# Editing a helical minibinder against a bacterial toxin

The target is a bacterial toxin, or possibly one domain of it.

Target sequence: MKVHKSALKHGIPEEDSIYAATWALWIEDLDEDSPARQLRLGFDQSGRLLEIVLLVFDSGNELIIHSMKARPHMKNLLP

Starting binder: DKKKSRSALRRLLRRAVRRALRKVARQISRLKKVIRHLLRRYRRAKKSKSKSEEDKREIRRIIKMIKIARKYAKRYREQDKKLKKKLKSL

Computed backbone of the complex, before any changes:
Amino acid sequence: MKVHKSALKHGIPEEDSIYAATWALWIEDLDEDSPARQLRLGFDQSGRLLEIVLLVFDSGNELIIHSMKARPHMKNLLP
Amino acid sequence: DKKKSRSALRRLLRRAVRRALRKVARQISRLKKVIRHLLRRYRRAKKSKSKSEEDKREIRRIIKMIKIARKYAKRYREQDKKLKKKLKSL
């Protein structure tokens, strides 16, 4: 799992983005395209909820392209 | 023929419920892995012989994260039960 520079613009450290994506509480596919886009909601190492978008390539490789503190409305995706 | 139309509708509804059950099962499985990981972090943090204020803050954060993850796991298990009941009624 790698982090694209576009995922750095909101000041989330790469390590926190990878952690939140790895141990996500919620994962949803955004489209059926290839590479597949996924939305993930997960804690960073300090317990903040992040919203993350990543690409899943056919090889199984994963690339985080967006990472930020989860916006309040994203919590509505959780039960 | 209303009888055939109701049977076709029930088959479509069962398929949708089974799809929803697969999604909920994947969420429950993921949350079990998350909770297991957080419990390992908790145990590691507690093994520290000398606990700084940062170590104590980390333990409190991990406990909060475990509580939240268990809350969502419980809610998904409730959804699982409701969907299984609905499938039996179809």

Every structure and every effect on binding described here is computed, not measured.

## 1. Mutant E78->R

With E78->R, the design ranks about the same, and the starting binder remains the parent. Neither side chain at this helix 2 position touches the target steadily, which probably makes the charge reversal harmless. Binder Y72 loses contact with target P79 at no evident cost.

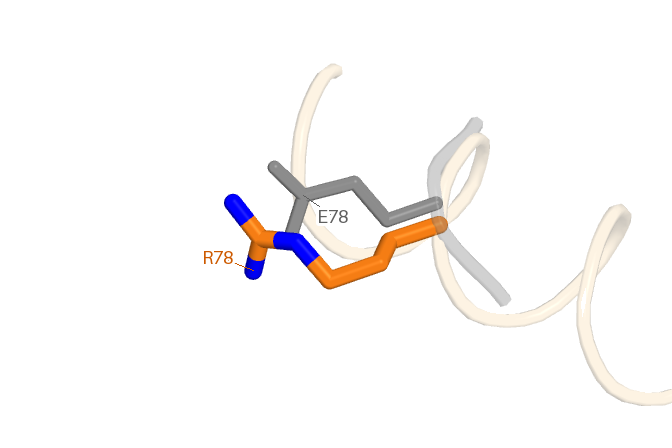
E78->R, with no target residue near enough to draw; close-ups show old side chains in gray, new ones in orange and target residues in blue. Dashes in these pictures mark polar contacts in a single prediction; the text follows the consensus of the predictions, so the two can differ.

## 2. Mutant K46->V

K46->V leaves the ranking essentially unchanged and is not kept. Neither lysine nor valine makes a lasting target contact from this spot on helix 1, so the added hydrophobicity appears to have no partner.

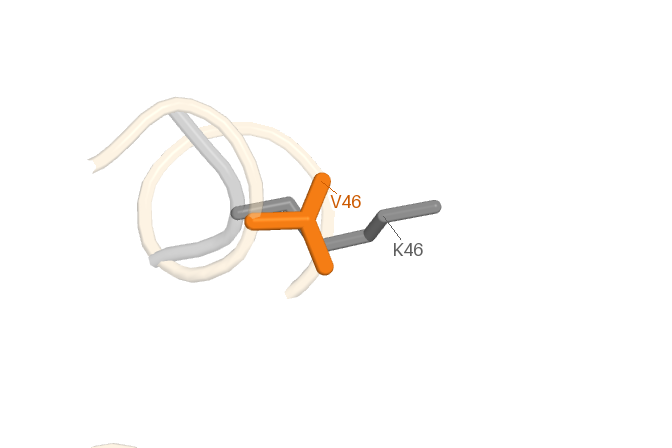
K46->V, with no target residue close enough to show.

## 3. Mutant H37->F

H37->F makes the design far less likely to bind, by the model. In the parent, this helix 1 histidine hydrogen-bonds to target Y19 and lies against Y19 and W23. The mutant cannot be placed reliably on the target. Phenylalanine is aromatic but lacks the ring nitrogens, suggesting that their polarity matters here.

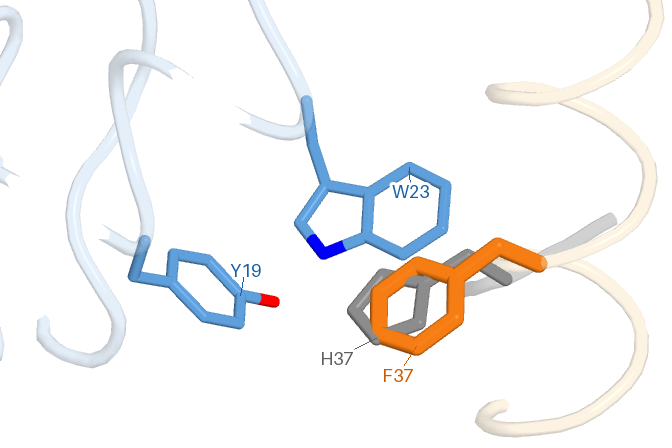
H37->F beside target Y19 and W23.

## 4. Mutant V34->Q, R75->P

Together, V34->Q and R75->P rank far worse, and the binding mode becomes uncertain. The parent's V34, on helix 1, rests on target W23, while R75, on helix 2, touches target P79 and hydrogen-bonds to its backbone. Glutamine makes a hydrophobic contact polar, and proline cannot donate that bond and tends to break helices. Either could be responsible.

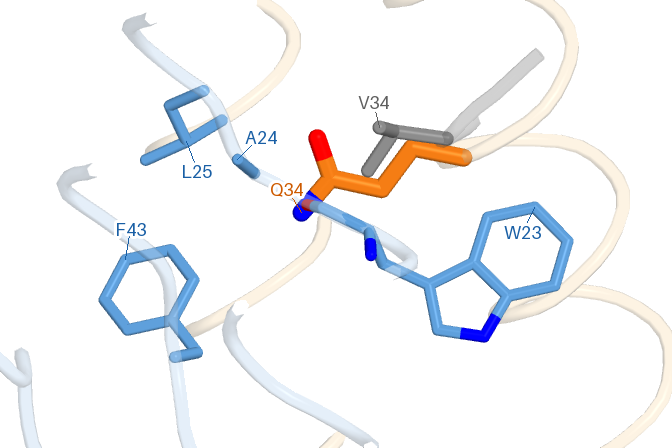
V34->Q among target W23, A24, L25 and F43.

## 5. Mutant R30->L, R41->V

The model finds R30->L with R41->V, both on helix 1, much less likely to bind. Leucine preserves the contact with target I27, but valine loses R41's hydrogen bonds to target Y19 and the Q45 backbone. That loss is the likelier cause, and a new salt bridge from binder R26 to target D29 does not compensate.

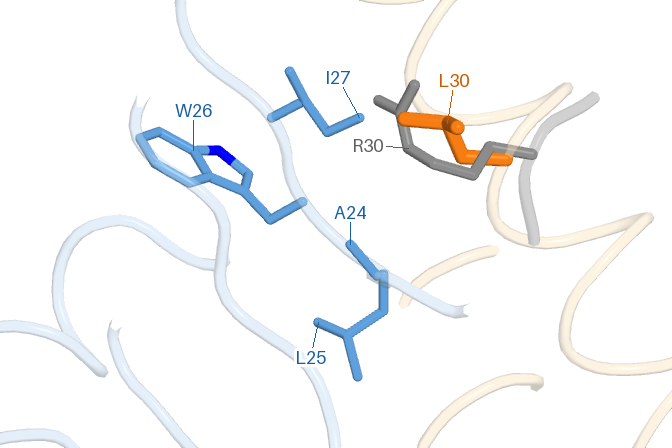
R30->L with target A24, L25, W26 and I27.

## 6. Mutant R30->Q, L31->Y

Combining R30->Q and L31->Y on helix 1 ranks worse. Q30 still touches target I27 and adds a hydrogen bond to the A24 backbone. Y31 stays against target L25 and bonds to its backbone, while binder R26 again pairs with target D29. These gains do not explain the decline, and the parent stands.

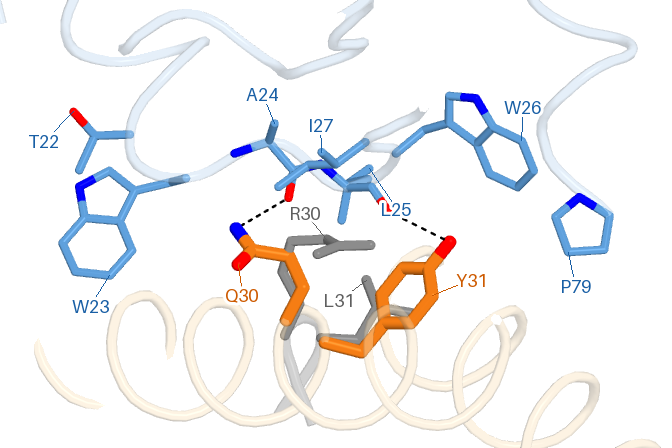
R30->Q and L31->Y near target T22 through I27 and P79.

## 7. Mutant K33->L, Y76->A

The mutant carrying K33->L and Y76->A ranks better and becomes the parent. On helix 1, leucine only grazes target W23, as lysine did. On helix 2, alanine gives up most of tyrosine's contact with target P79.

The gains lie elsewhere: binder Q27 and R30 hydrogen-bond to the backbones of target L25 and T22, respectively, and binder V34 reaches L25. Removing a bulky ring may let the helices settle, though neither edit is tested alone.

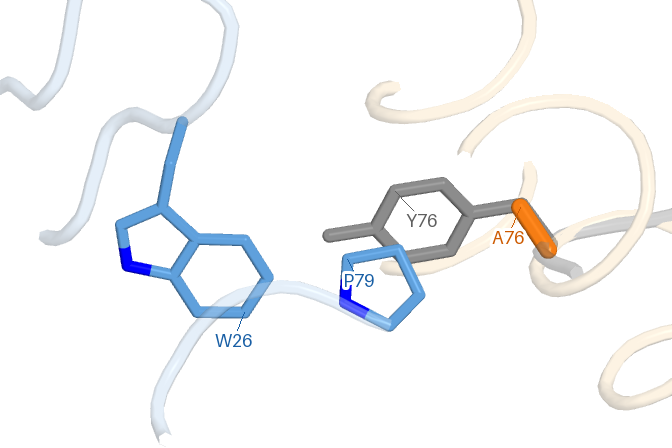
Y76->A next to target W26 and P79.

## 8. Mutant R40->I, R41->M

The ranking falls sharply with R40->I and R41->M on helix 1. Binder R40 only brushes target W23, so isoleucine has little contact to lose. Methionine is long like arginine, but cannot replace its hydrogen bonds to target Y19 and Q45 and scarcely reaches Y19. Position 41 is again the main suspect.

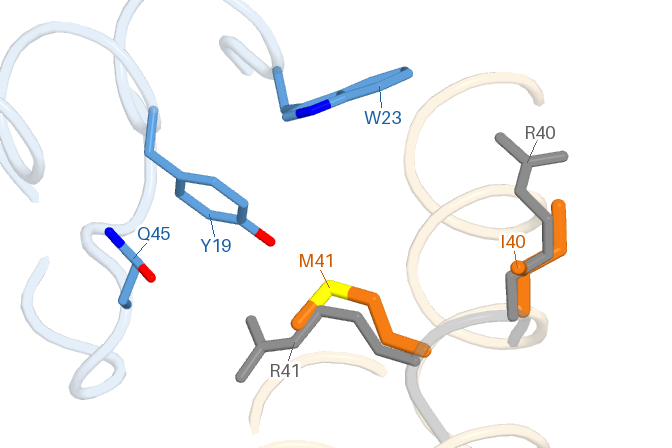
R41->M and R40->I with target Y19, W23 and Q45.

## 9. Mutant H37->L, R61->A

By the model, H37->L plus R61->A is less likely to bind. Leucine keeps target W23 but loses Y19, and alanine on helix 2 no longer reaches target S46. The binder shifts, breaking R41's bond to target Y19 and V34's contact with W23. New contacts with target W26, I27 and D29 apparently cannot offset the weakened hold around Y19.

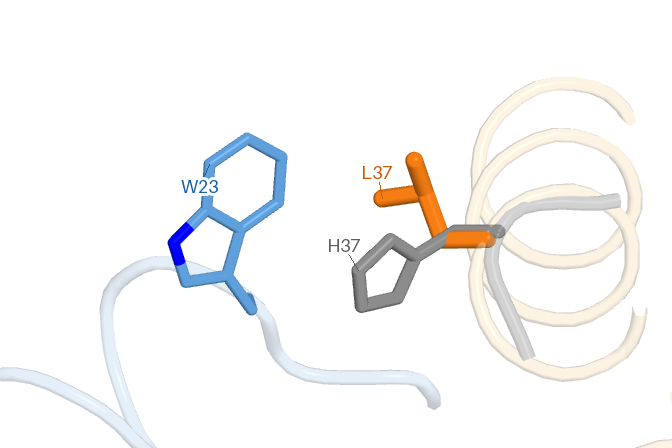
H37->L beside target W23, with the old binder overlaid on the new pose.

## 10. Mutant Q27->N

Q27->N ranks better and is carried forward. The shorter amide on helix 1 stays against target W26, but its backbone hydrogen bond moves from target L25 to I27. Binder K23 gains a salt bridge with target E28 and binder R26 meets I27, although binder Y72 leaves L25. Asparagine's reach seems to align this stretch of helix better with the target strand.

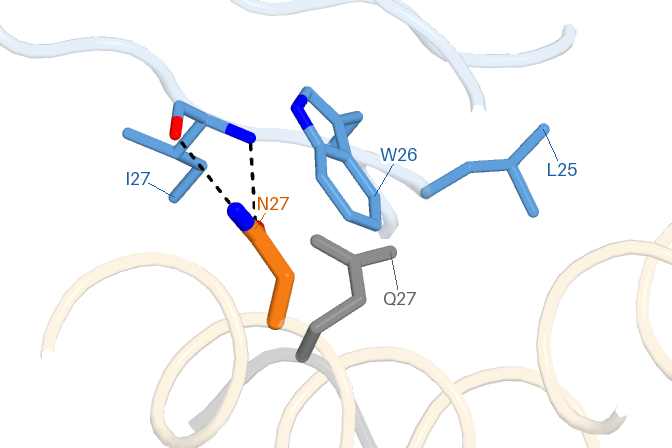
Q27->N along target L25, W26 and I27.

## 11. Mutant N27->I, R41->M

With N27->I and R41->M, the design ranks far worse. Isoleucine touches target W26 and P79 but cannot make the side-chain hydrogen bond to I27, and M41 again loses the bonds to target Y19 and Q45. The salt bridges to target E28 and D29 also disappear. Added nonpolar contacts seem a poor substitute, though the two edits cannot be separated.

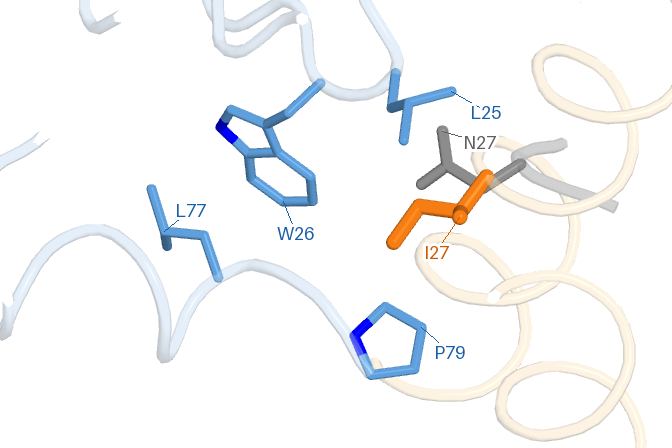
N27->I with target L25, W26, L77 and P79, the old binder superimposed on the new pose.

## 12. Mutant R40->E

R40->E ranks level with the parent and is not adopted. The binder's arginine only skims target W23, and glutamate makes no steady contact. Tolerance of a charge reversal here supports the inference that R41->M did the damage in mutant 8.

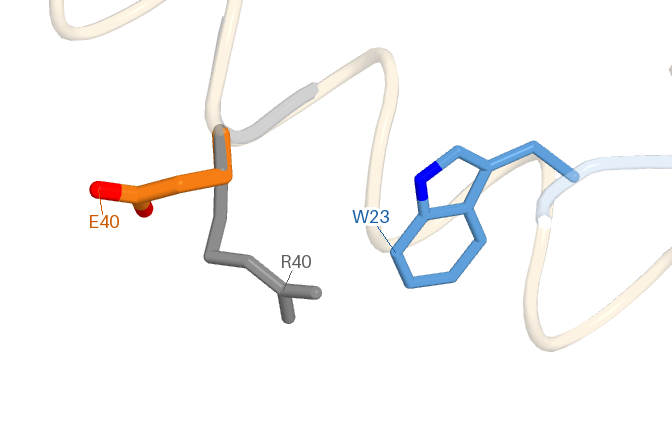
R40->E near target W23.

## 13. Mutant R26->K, H37->W

R26->K and H37->W together rank worse. On helix 1, R26 lies against target I27, bonds to its backbone and pairs with D29, whereas lysine holds none of these despite sharing the charge. Tryptophan barely meets target Y19, perhaps being too large for histidine's place. The binder shifts and also loses its salt bridge to target E28 and its bond to T22. Both edits may contribute.

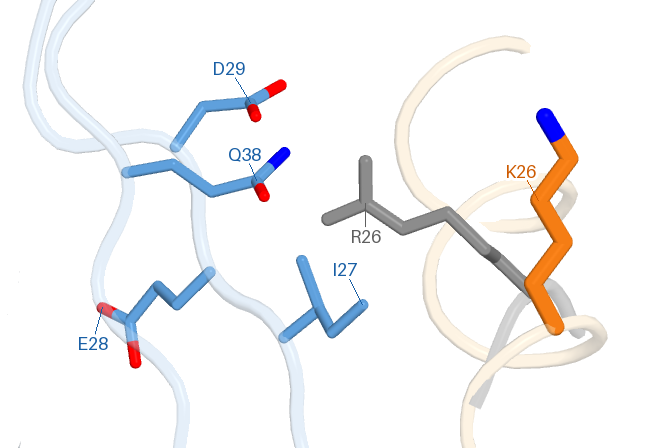
R26->K with target I27, E28, D29 and Q38.

## 14. Mutant M65->E, A69->L

On helix 2, M65->E with A69->L is far less likely to bind, by the model. Methionine covers target F43 and G47, while glutamate keeps only F43 and sets a charge against its nonpolar ring. L69 makes only glancing contact with target L25 and F43, and binder N27's bond slips from target I27 back to L25. A partly buried charge or crowding by leucine could explain the drop.

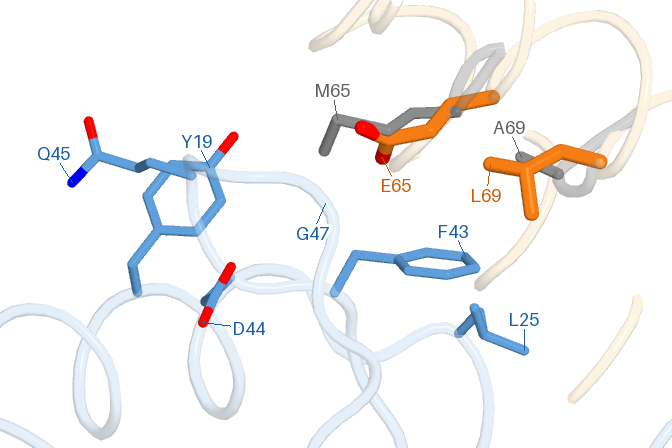
M65->E and A69->L near target Y19, L25, F43, D44, Q45 and G47.

## 15. Mutant Y72->F

The ranking is worse after Y72->F on helix 2. Tyrosine rests on target L78 and P79, whereas phenylalanine touches L25 and L78, and binder L31 loses target W26. No hydrogen bond from the tyrosine to the target is seen, so its hydroxyl may help by positioning the ring.

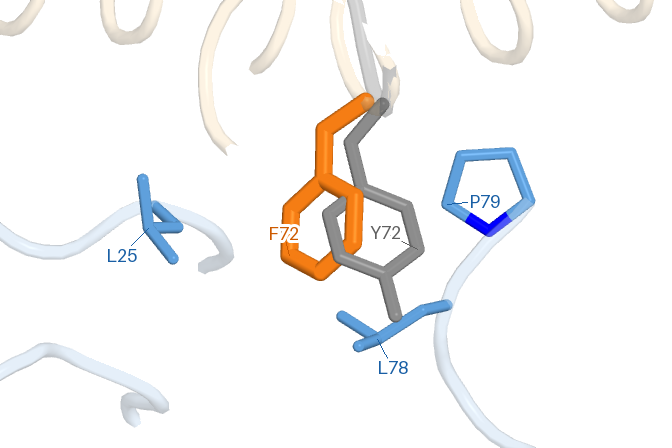
Y72->F among target L25, L78 and P79.

## 16. Mutant V34->L, K64->Y

V34->L with K64->Y is more likely to bind, by the model, and both edits are kept. The parent's V34 now touches only target W23, while the longer leucine spans W23 and L25. On helix 2, Y64 brushes target F43 and G47, where lysine had no steady contact. Binder R30 adds a bond to the target A21 backbone, and Y72 regains L25. Fuller hydrophobic packing is a plausible reason, but neither edit is isolated.

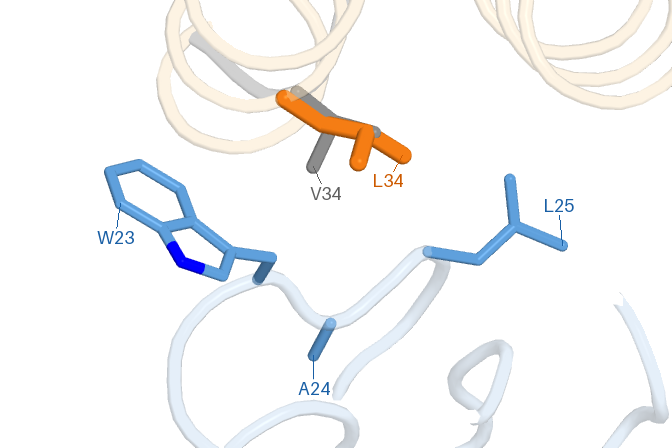
V34->L beside target W23, A24 and L25.

## What this target wants from a binder

Mutant 16 is the best design and ranks far better than the start, with a confidently predicted interface. It carries Q27->N, K33->L, V34->L, K64->Y and Y76->A.

Final binder: DKKKSRSALRRLLRRAVRRALRKVARNISRLKLLIRHLLRRYRRAKKSKSKSEEDKREIRRIIYMIKIARKYAKRAREQDKKLKKKLKSL

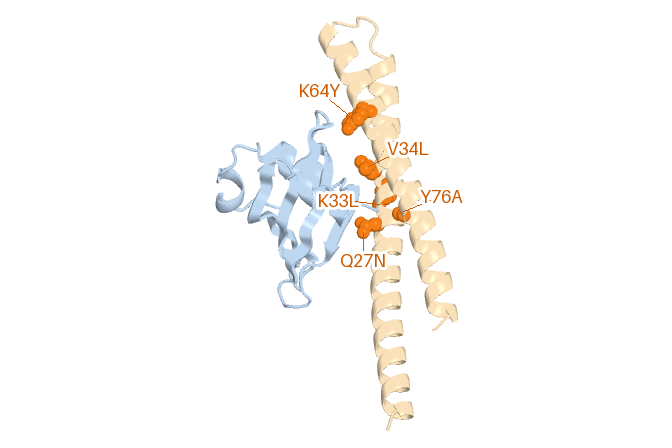
The final complex, with the target in pale blue, the binder in pale orange and side chains that differ from the start as orange spheres.

On helix 1, the predictions favor hydrogen-bonding side chains around target Y19: a compact histidine at binder position 37 and an arginine at 41, which also reaches the Q45 backbone. They favor a short amide at 27 for the target I27 backbone, with basic K23 and R26 facing target E28 and D29. Binder R30 bonds to the A21 and T22 backbones despite lying near the target's own R40.

The favored nonpolar contacts come from binder L31 and L34 on target W23, L25 and W26, and from M65 and I68 on target F43. Near the target's C-terminus, the model prefers tyrosine to phenylalanine at 72, retains R75 against P79 and accepts a small residue at 76.

The predictions argue against replacing binder H37 or R41 with hydrophobic residues and, less certainly because the edits come in pairs, against glutamine at 34, glutamate at 65 or proline at 75. The edits tried alone at binder positions 40, 46 and 78 make little predicted difference.